Nanobody substitutions against an Aeromonadaceae DUF86 domain-containing protein

The site on this DUF86 domain-containing protein from Aeromonadaceae posed a problem of mixed chemistry. Its largely helical surface set hydrophobic side chains among acidic, basic and small polar ones, so a nanobody had to cover the nonpolar parts without leaving buried polar groups unpaired. All structures and binding effects described here were computed, and none was measured in an experiment.

Target sequence: MWELDYVHPQQGTTSIDNNGYLSAQQEHLDQCELDLAELQRRLSQAPWSRFEQRAAERTLQLLIKSCIGIAKQWSKQVTGKASNEALTAFNRLTDRQLIQVQIPWRKVVGLRNALVHDYLEVDTDIIRDVIASNYHQPLLEFARQGLIALGSVRSEASQ

Starting nanobody: QVQLVETGGGLVQAGGSLRLSCAASGNISSFNGMGWYRQAPGKQRELVAAILSSGFTFYADSVQGRFTISRDNAKNAVYLQMNSLTPEDTAVYFCNAVLLRRGPGGGIQNYWGQGTQVTVSS

The predicted pose of the binder on its target:
């Protein structure tokens, strides 16, 4: 659960430099990275316990959710158009050549949807092998790029 | 010790096709993941396509719809069919395999081939 800082009205202020959303998302990504690294380390020692398997599934789900949320915010910022669909947001960023990381977003969104919608027949070997193969790392890179981009934009007049 | 040998690289004109092969000395059905990375001069190595032991596949967005990864357990090989090639696909292509080994001296083990050059002329 995230605590968001209030964003004050911009009376007499030229920019919004203090955004609790960005700070909370950065901390969340750092925790995801640490947790996935520990899960990866444990995997090299022994098969995951059931607890570790659920932690891996949940952490990956949350990382993908963050990527989607960041993509929607970022694409809205650069296009002026909101998107209800994750793939539309990623496509808009890709069309503007803003994403440098090569990520199969359709597969990633599909995996998140499977993890959210319970789940019982998500192939546990897929989650293990994604983390063992380090395929989660580009997701962290994308999310951090997106947060940097969101933090760099100056406040503009209301649309 | 696993050895990976890439073949099938070369020079091709834009719009053309190549098929890369990666032959492994070990049983490829035991690997947790296999795939293809590429590295252009002065750039970092990037994932192009991967196939997990389950058969689940990934592709970089830049190659989606043009490249197809597959494996043939009987021939102990992984393939990358590359269609509609452009000069931006020019790179050294590396086969990679990932194996979990547990116990003392174990870990997540990455094996790499020596690479095969793909050059796409305009």
């Amino acid at each position: 659960m995230w605590e968001l800082d209030y964003v004050h009205p911009q009376q007499g202020t030229t920019s919004i430099d203090n955004n609790g959303y960005l700070s909370a998302q950065q901390e969340h990504l750092d925790q995801c990275e640490l947790d996935l690294a520990e899960l990866q380390r444990r995997l090299s020692q022994a098969p995951w316990s059931r607890f570790e398997q659920r932690a891996a599934e949940r952490t990956l789900q949350l990382l993908i959710k963050s990527c989607i949320g960041i993509a929607k915010q970022w694409s809205k910022q650069v296009t002026g158009k909101a998107s209800n669909e994750a793939l539309t947001a990623f496509n808009r960023l890709t069309d503007r050549q803003l994403i440098q990381v090569q990520i199969p977003w359709r597969k990633v969104v599909g995996l998140r949807n499977a993890l959210v919608h319970d789940y019982l027949e998500v192939d546990t070997d897929i989650i293990r092998d994604v983390i063992a193969s380090n395929y989660h790392q580009p997701l962290l890179e994308f999310a951090r790029q997106g947060l940097i981009a969101l933090g760099s934009v100056r406040s503009e007049a209301s649309q | 010790q696993v050895q990976l040998v890439e073949t099938g690289g070369g020079l091709v004109q834009a719009g053309g096709s190549l098929r890369l092969s990666c032959a492994a000395s070990g049983n490829i059905s035991s690997f947790n993941g296999m795939g293809w990375y590429r590295q252009a001069p002065g750039k970092q190595r990037e994932l192009v396509a991967a196939i997990l032991s389950s058969g689940f596949t990934f592709y970089a967005d830049s190659v989606q719809g043009r490249f197809t990864i597959s494996r043939d357990n009987a021939k102990n090989a992984v393939y990358l069919q590359m269609n509609s090639l452009t000069p931006e696909d020019t790179a050294v292509y590396f086969c990679n395999a990932v194996l979990l080994r547990r116990g003392p001296g174990g870990g997540i083990q990455n094996y790499w081939g020596q690479g095969t050059q793909v050059t796409v002329s305009s």

Numbering is sequential along each chain and follows no antibody scheme. At the start, the binder's CDR1 met target Asp129, CDR2 covered the area around target Lys107, Ile126 and Tyr135, and CDR3 reached the target stretch from Gln40 to Pro47. Each variant was built on the running best and compared with it.

Variant 1 changed binder Leu52 to Arg in CDR2, where the leucine lay against target Ile126, Asp129 and Tyr135. Predicted binding was weaker, and no reliable pose emerged. A long, charged side chain probably suited this mostly hydrophobic patch poorly, despite the nearby aspartate.

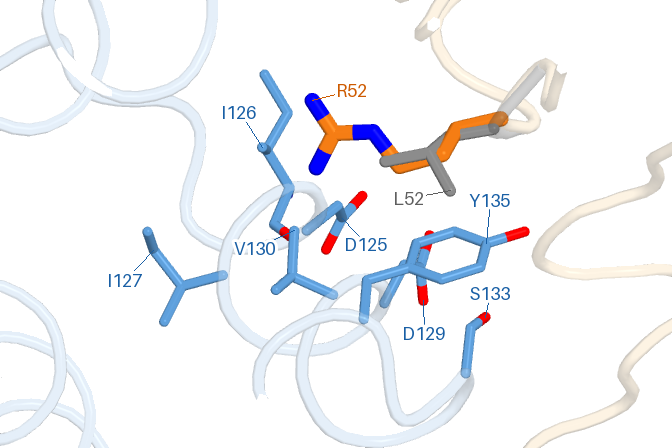
Leu52 to Arg is overlaid on the earlier pose, with the old side chain gray, the new one orange, and target residues including Ile126, Asp129 and Tyr135 blue. These views use one predicted model apiece and draw its polar contacts as dashes; the text counts only contacts that most of the models share.

Variant 2 combined Phe56 to Trp in CDR2 with Gly103 to Ser in CDR3. The phenylalanine rested on target Lys107 and Ile126, while the glycine grazed Ser44 and Gln45. The pair weakened predicted binding. With no dependable pose, neither substitution could be singled out.

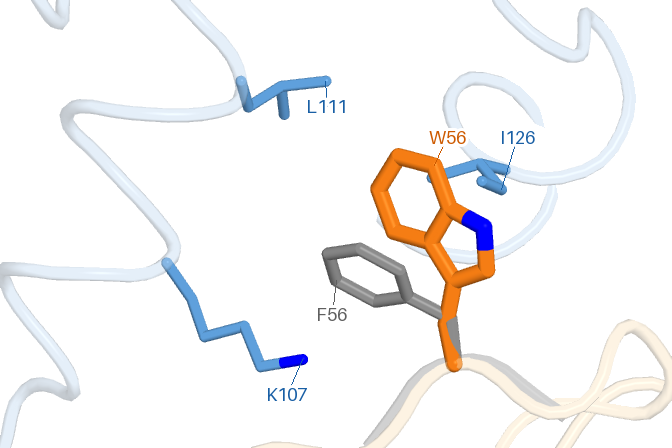
Phe56 to Trp is overlaid on the earlier pose beside target Lys107, Leu111 and Ile126.

Variant 3 paired Gly33 to Ser in CDR1 with Gly103 to Ser. The first glycine lightly touched target Ser133, and the second Ser44 and Gln45. Predicted binding was far stronger, and this became the running best. Binder Ser33 hydrogen-bonded to target Ser133 and Tyr135 and sat against the tyrosine, whereas Ser103 made no steady contact. A small hydroxyl pairing with two target hydroxyls was the likelier source of the gain, although it was not tested alone.

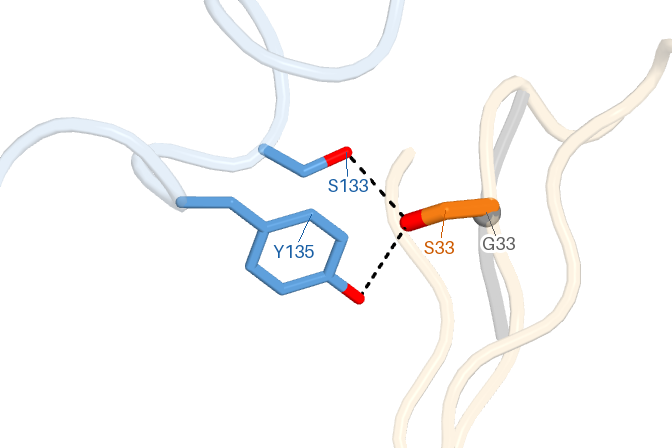
Gly33 to Ser is shown with target Ser133 and Tyr135.

Variant 4 changed Arg101 to Pro in CDR3, where the arginine only brushed target Ser44. Binding was predicted to be far weaker, and the binder could not be placed with confidence. Proline restricts the backbone and removes its amide hydrogen, which may have distorted the loop.

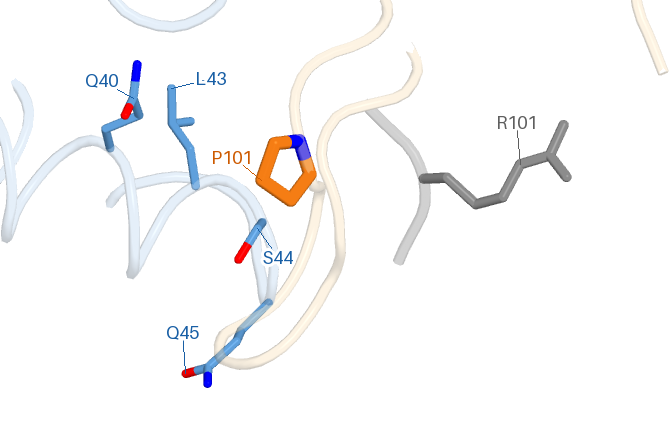
Arg101 to Pro is overlaid on the earlier pose near target Leu43, Ser44 and Gln45.

Variant 5 changed Arg102 to Ser in CDR3. The arginine hydrogen-bonded to the backbone of target Leu43 and lay along Gln45, Ala46 and Pro47. Predicted binding was stronger, and the substitution was kept. Serine retained the Leu43 bond and the Ala46 and Pro47 contacts, while new backbone-to-backbone bonds joined binder Ser103 to target Gln45 and binder Gly107 to target Ser44. The smaller residue probably let the loop settle closer.

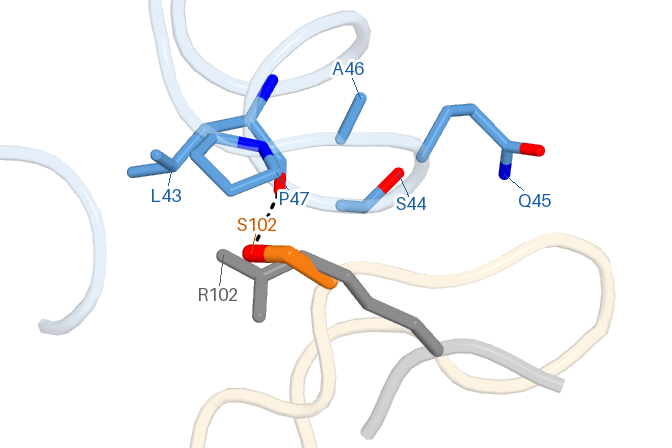
Arg102 to Ser is shown with target Leu43 through Pro47.

Variant 6 combined Asn32 to His in CDR1 with Ser102 to Trp. The asparagine hydrogen-bonded to target Asp129, and the serine contacted Leu43, Ala46 and Pro47. The result was far weaker predicted binding, with no trustworthy pose. Either ring may have been too bulky to preserve a close polar contact.

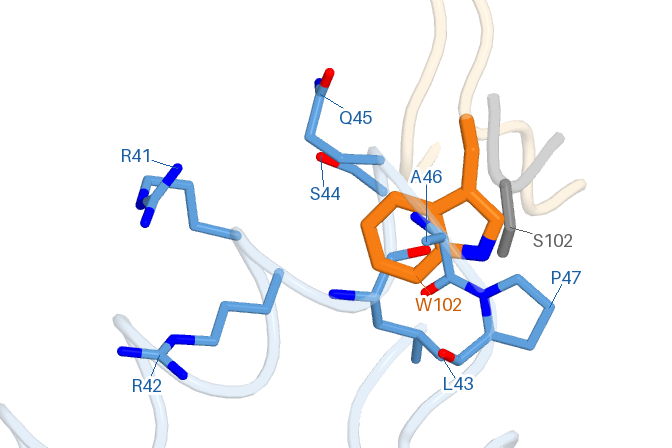
Ser102 to Trp is overlaid on the earlier pose beside target Arg41 through Pro47.

Variant 7 changed Ser33 to Asn and Ser102 to His, replacing the hydrogen-bond partner of target Ser133 and Tyr135 and that of Leu43. Predicted binding became far weaker. The pose shifted, with Asn33 bonding to the backbone of target Leu34 and His102 to target Asp30, and contacts with Asp129 and Tyr135 were lost. One or both larger residues probably fitted the earlier pose poorly.

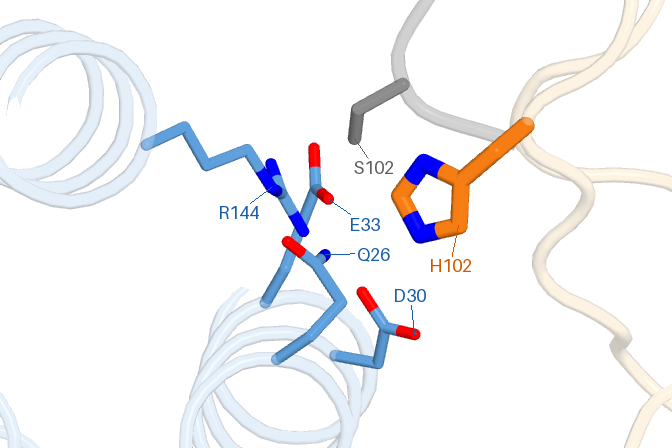
Ser102 to His is shown near target Gln26, Asp30 and Glu33, with the old binder overlaid on the new pose.

Variant 8 carried Ser33 to Trp, Thr57 to Gln in CDR2 and Gly107 to Ser in CDR3. The serine bonded to target Ser133 and Tyr135, while the threonine and glycine backbones bonded to Lys107 and Ser44, respectively. Predicted binding was far weaker, and no reliable pose was found. Crowding by Trp33 was plausible, but could not be separated from the other substitutions.

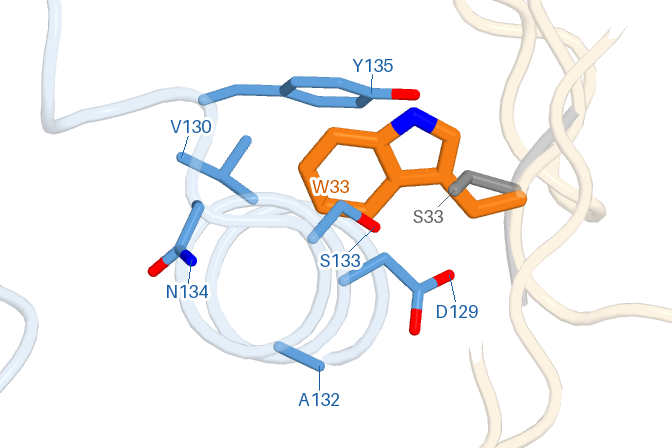
Ser33 to Trp is overlaid on the earlier pose near target Asp129, Ser133 and Tyr135.

Variant 9 changed Ser33 to Gly and Met34 to Val in CDR1. The serine bonded to target Ser133 and Tyr135, and the methionine just reached Tyr135. Together they made predicted binding far weaker and left the pose uncertain. Loss of the serine hydroxyl would be consistent with variant 3, though the valine may have contributed.

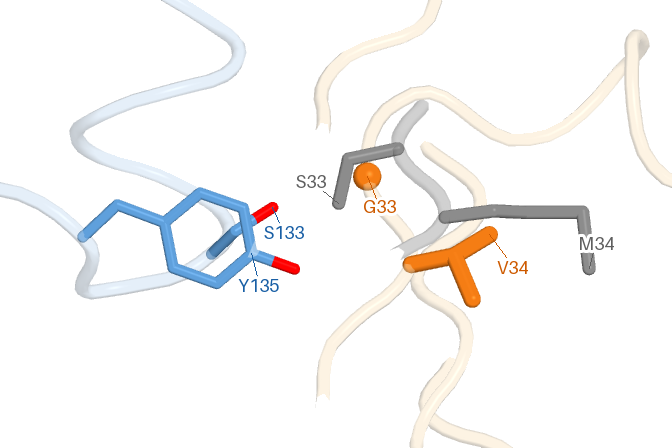
Ser33 to Gly and Met34 to Val are shown with target Ser133 and Tyr135.

Variant 10 changed Ser53 to Asp and Phe58 to Tyr in CDR2. The serine hydrogen-bonded to target Asp129, and the phenylalanine lay against Pro104, Lys107 and Tyr135. Predicted binding was weaker. The binder took a different pose, with Asp53 lacking a steady partner and Tyr58 on target Ser23, Ala24 and Glu27. Repulsion between binder Asp53 and target Asp129 was one possible cause, and the added tyrosine hydroxyl another.

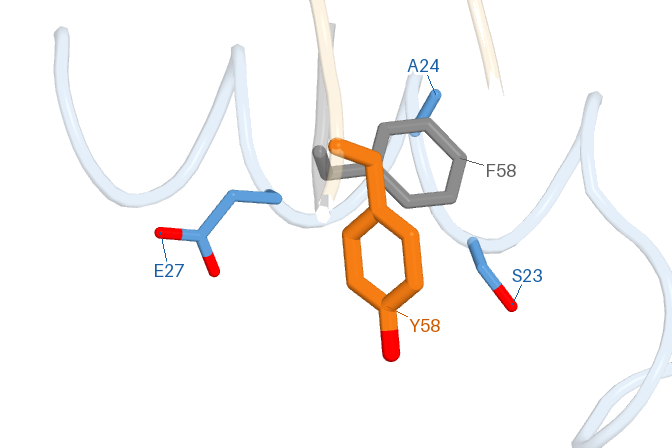
Phe58 to Tyr is shown with target Ser23, Ala24 and Glu27, with the old binder overlaid on the new pose.

Variant 11 changed Tyr59 to Glu in CDR2, where the tyrosine skimmed target Ile103 and Pro104. Stronger predicted binding made this the running best. Glu59 itself only grazed Pro104, but binder Ser53 gained hydrogen bonds to target Arg128 and, through its backbone, Asp129, while binder Phe56 lost contact with target Lys107. The benefit seemed indirect, perhaps from a small adjustment of CDR2.

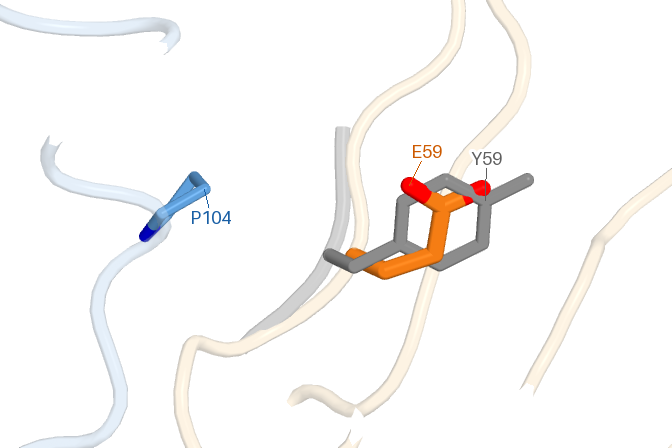
Tyr59 to Glu is shown beside target Pro104.

Variant 12 combined Phe56 to Trp and Phe58 to Met in CDR2 with Val98 to Pro in CDR3. Phe56 touched target Ile126, Phe58 touched Pro104, Lys107 and Tyr135, and Val98 touched Ser133. Predicted binding was stronger, and all three were carried forward. Each position kept its partners, and Trp56 also reached target Lys107. Elsewhere, binder Asp61 gained a bond to the target Arg106 backbone, binder Leu47 moved from target Tyr135 to Pro104, and binder Ser102 lost its Leu43 bond. A broader ring beside a flexible methionine may have improved the fit, but no substitution was isolated.

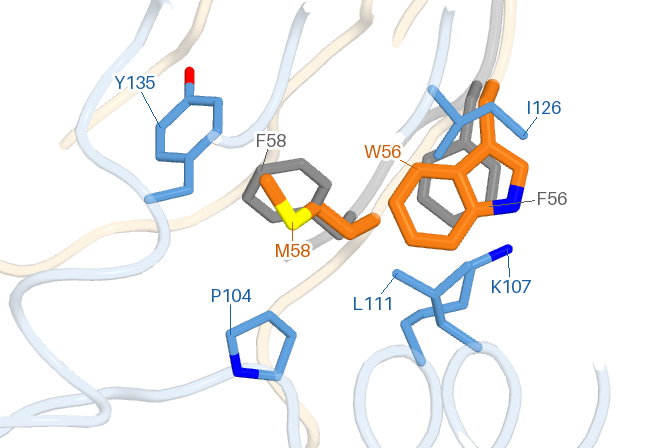
Phe58 to Met and Phe56 to Trp are shown with target Pro104, Lys107, Ile126 and Tyr135.

Variant 13 changed Ile108 to Gly in CDR3, removing a side chain that rested on target Gln40 and Asn134. Binding was predicted to be weaker. Glycine made no steady contact, binder Leu100 lost target Gln40, and binder Ser102 lost a backbone bond to target Gln45. The isoleucine probably both covered target surface and braced the loop.

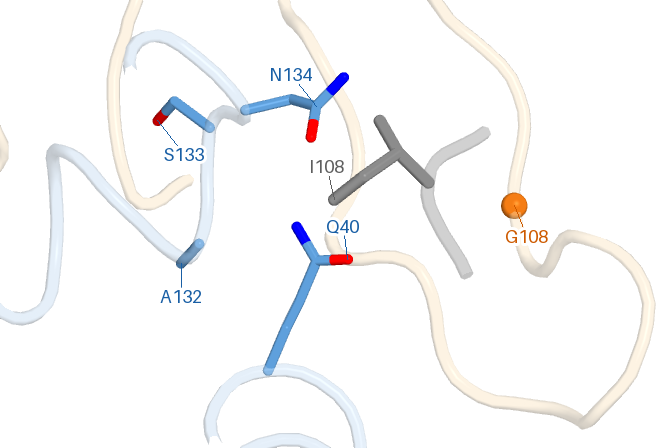
Ile108 to Gly is shown with target Gln40, Ala132, Ser133 and Asn134.

Variant 14 changed Pro104 to His and Gly106 to Pro in the binder's CDR3. The proline had faint contact with target Arg41 and Gln45, and the glycine with Ser44. Predicted binding was essentially unchanged, so the running best stood. Neither new residue held a target contact, and binder Ser103 lost its backbone bond to target Gln45. These positions appeared peripheral.

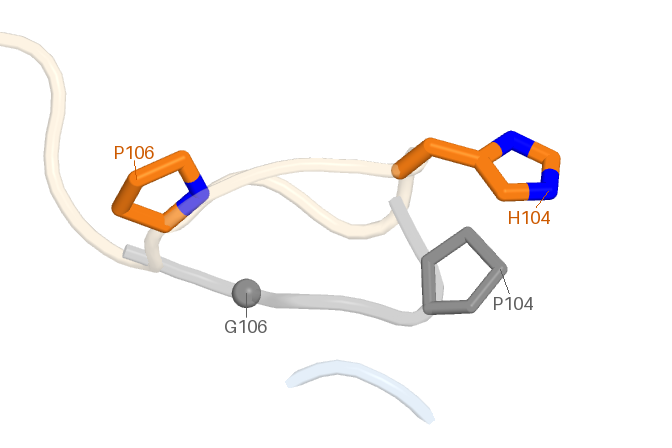
Pro104 to His and Gly106 to Pro are shown with the old binder overlaid on the new pose and no target residue close enough to draw.

Variant 15 changed Leu100 to Pro in CDR3, where the leucine nestled among target Gln40, Leu43, Ser44 and Ala132. Far weaker predicted binding followed. Proline kept only a glancing contact with Ala132, probably because it was too short to bridge the two target helices. It may also have strained the loop.

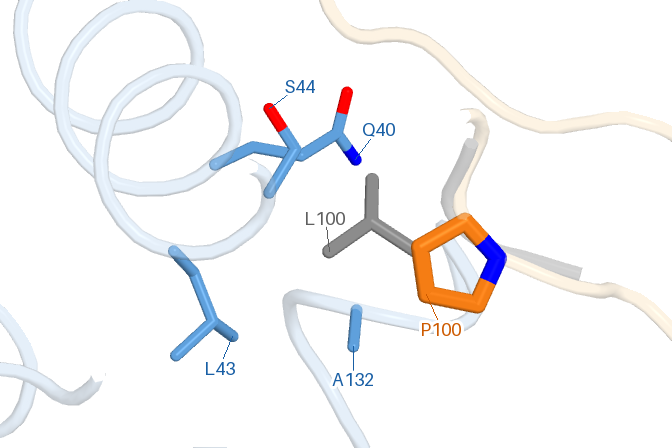
Leu100 to Pro is shown with target Gln40, Leu43, Ser44 and Ala132.

Variant 16 changed Gly107 to Gln in CDR3, where the glycine by then only brushed target Gln40. Predicted binding stayed about the same, and the substitution was not kept. Glutamine found no steady partner. Binder Ser103 gained a backbone bond to target Ser44 as Ser102 lost one to Gln45, changes that may have offset each other.

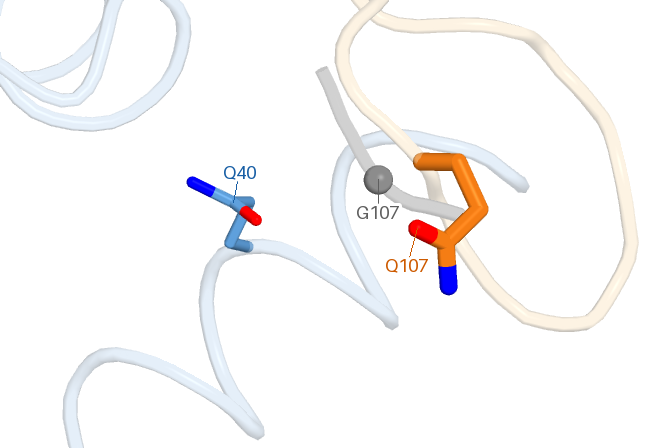
Gly107 to Gln is shown beside target Gln40.

The best design overall was variant 12, with a confidently modelled interface and far stronger predicted binding than the start. It carried Gly33 to Ser, Phe56 to Trp, Phe58 to Met, Tyr59 to Glu, Val98 to Pro, Arg102 to Ser and Gly103 to Ser.

Final nanobody: QVQLVETGGGLVQAGGSLRLSCAASGNISSFNSMGWYRQAPGKQRELVAAILSSGWTMEADSVQGRFTISRDNAKNAVYLQMNSLTPEDTAVYFCNAPLLRSSPGGGIQNYWGQGTQVTVSS

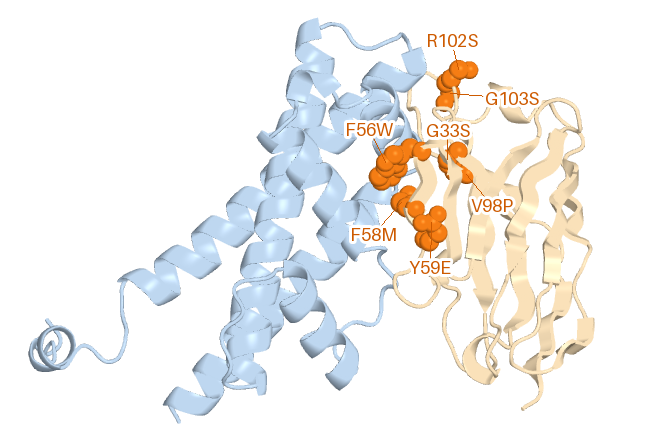
The final complex is shown with the target pale blue, the binder pale orange and the side chains that differ from the start as orange spheres.

The predictions favored small polar binder residues at the close hydrogen-bonding positions: Ser33 against target Ser133 and Tyr135, Asn32 and Ser53 against Asp129, and Ser102 beside Gln45. They favored hydrophobic side chains around these, with binder Leu52, Trp56 and Met58 covering the target patch of Pro104, Lys107, Ile126 and Tyr135, and binder Leu100 and Ile108 holding CDR3 near target Gln40. Glutamate was preferred to tyrosine at binder position 59, while the substitutions tried at 104 and 106, and glutamine at 107, made little difference. The predictions argued against arginine at 52, proline at 100 or 101 and glycine at 108. On the less direct evidence of combined substitutions, they also disfavored larger residues at 32, 33 and 102, glycine at 33 and an acid at 53.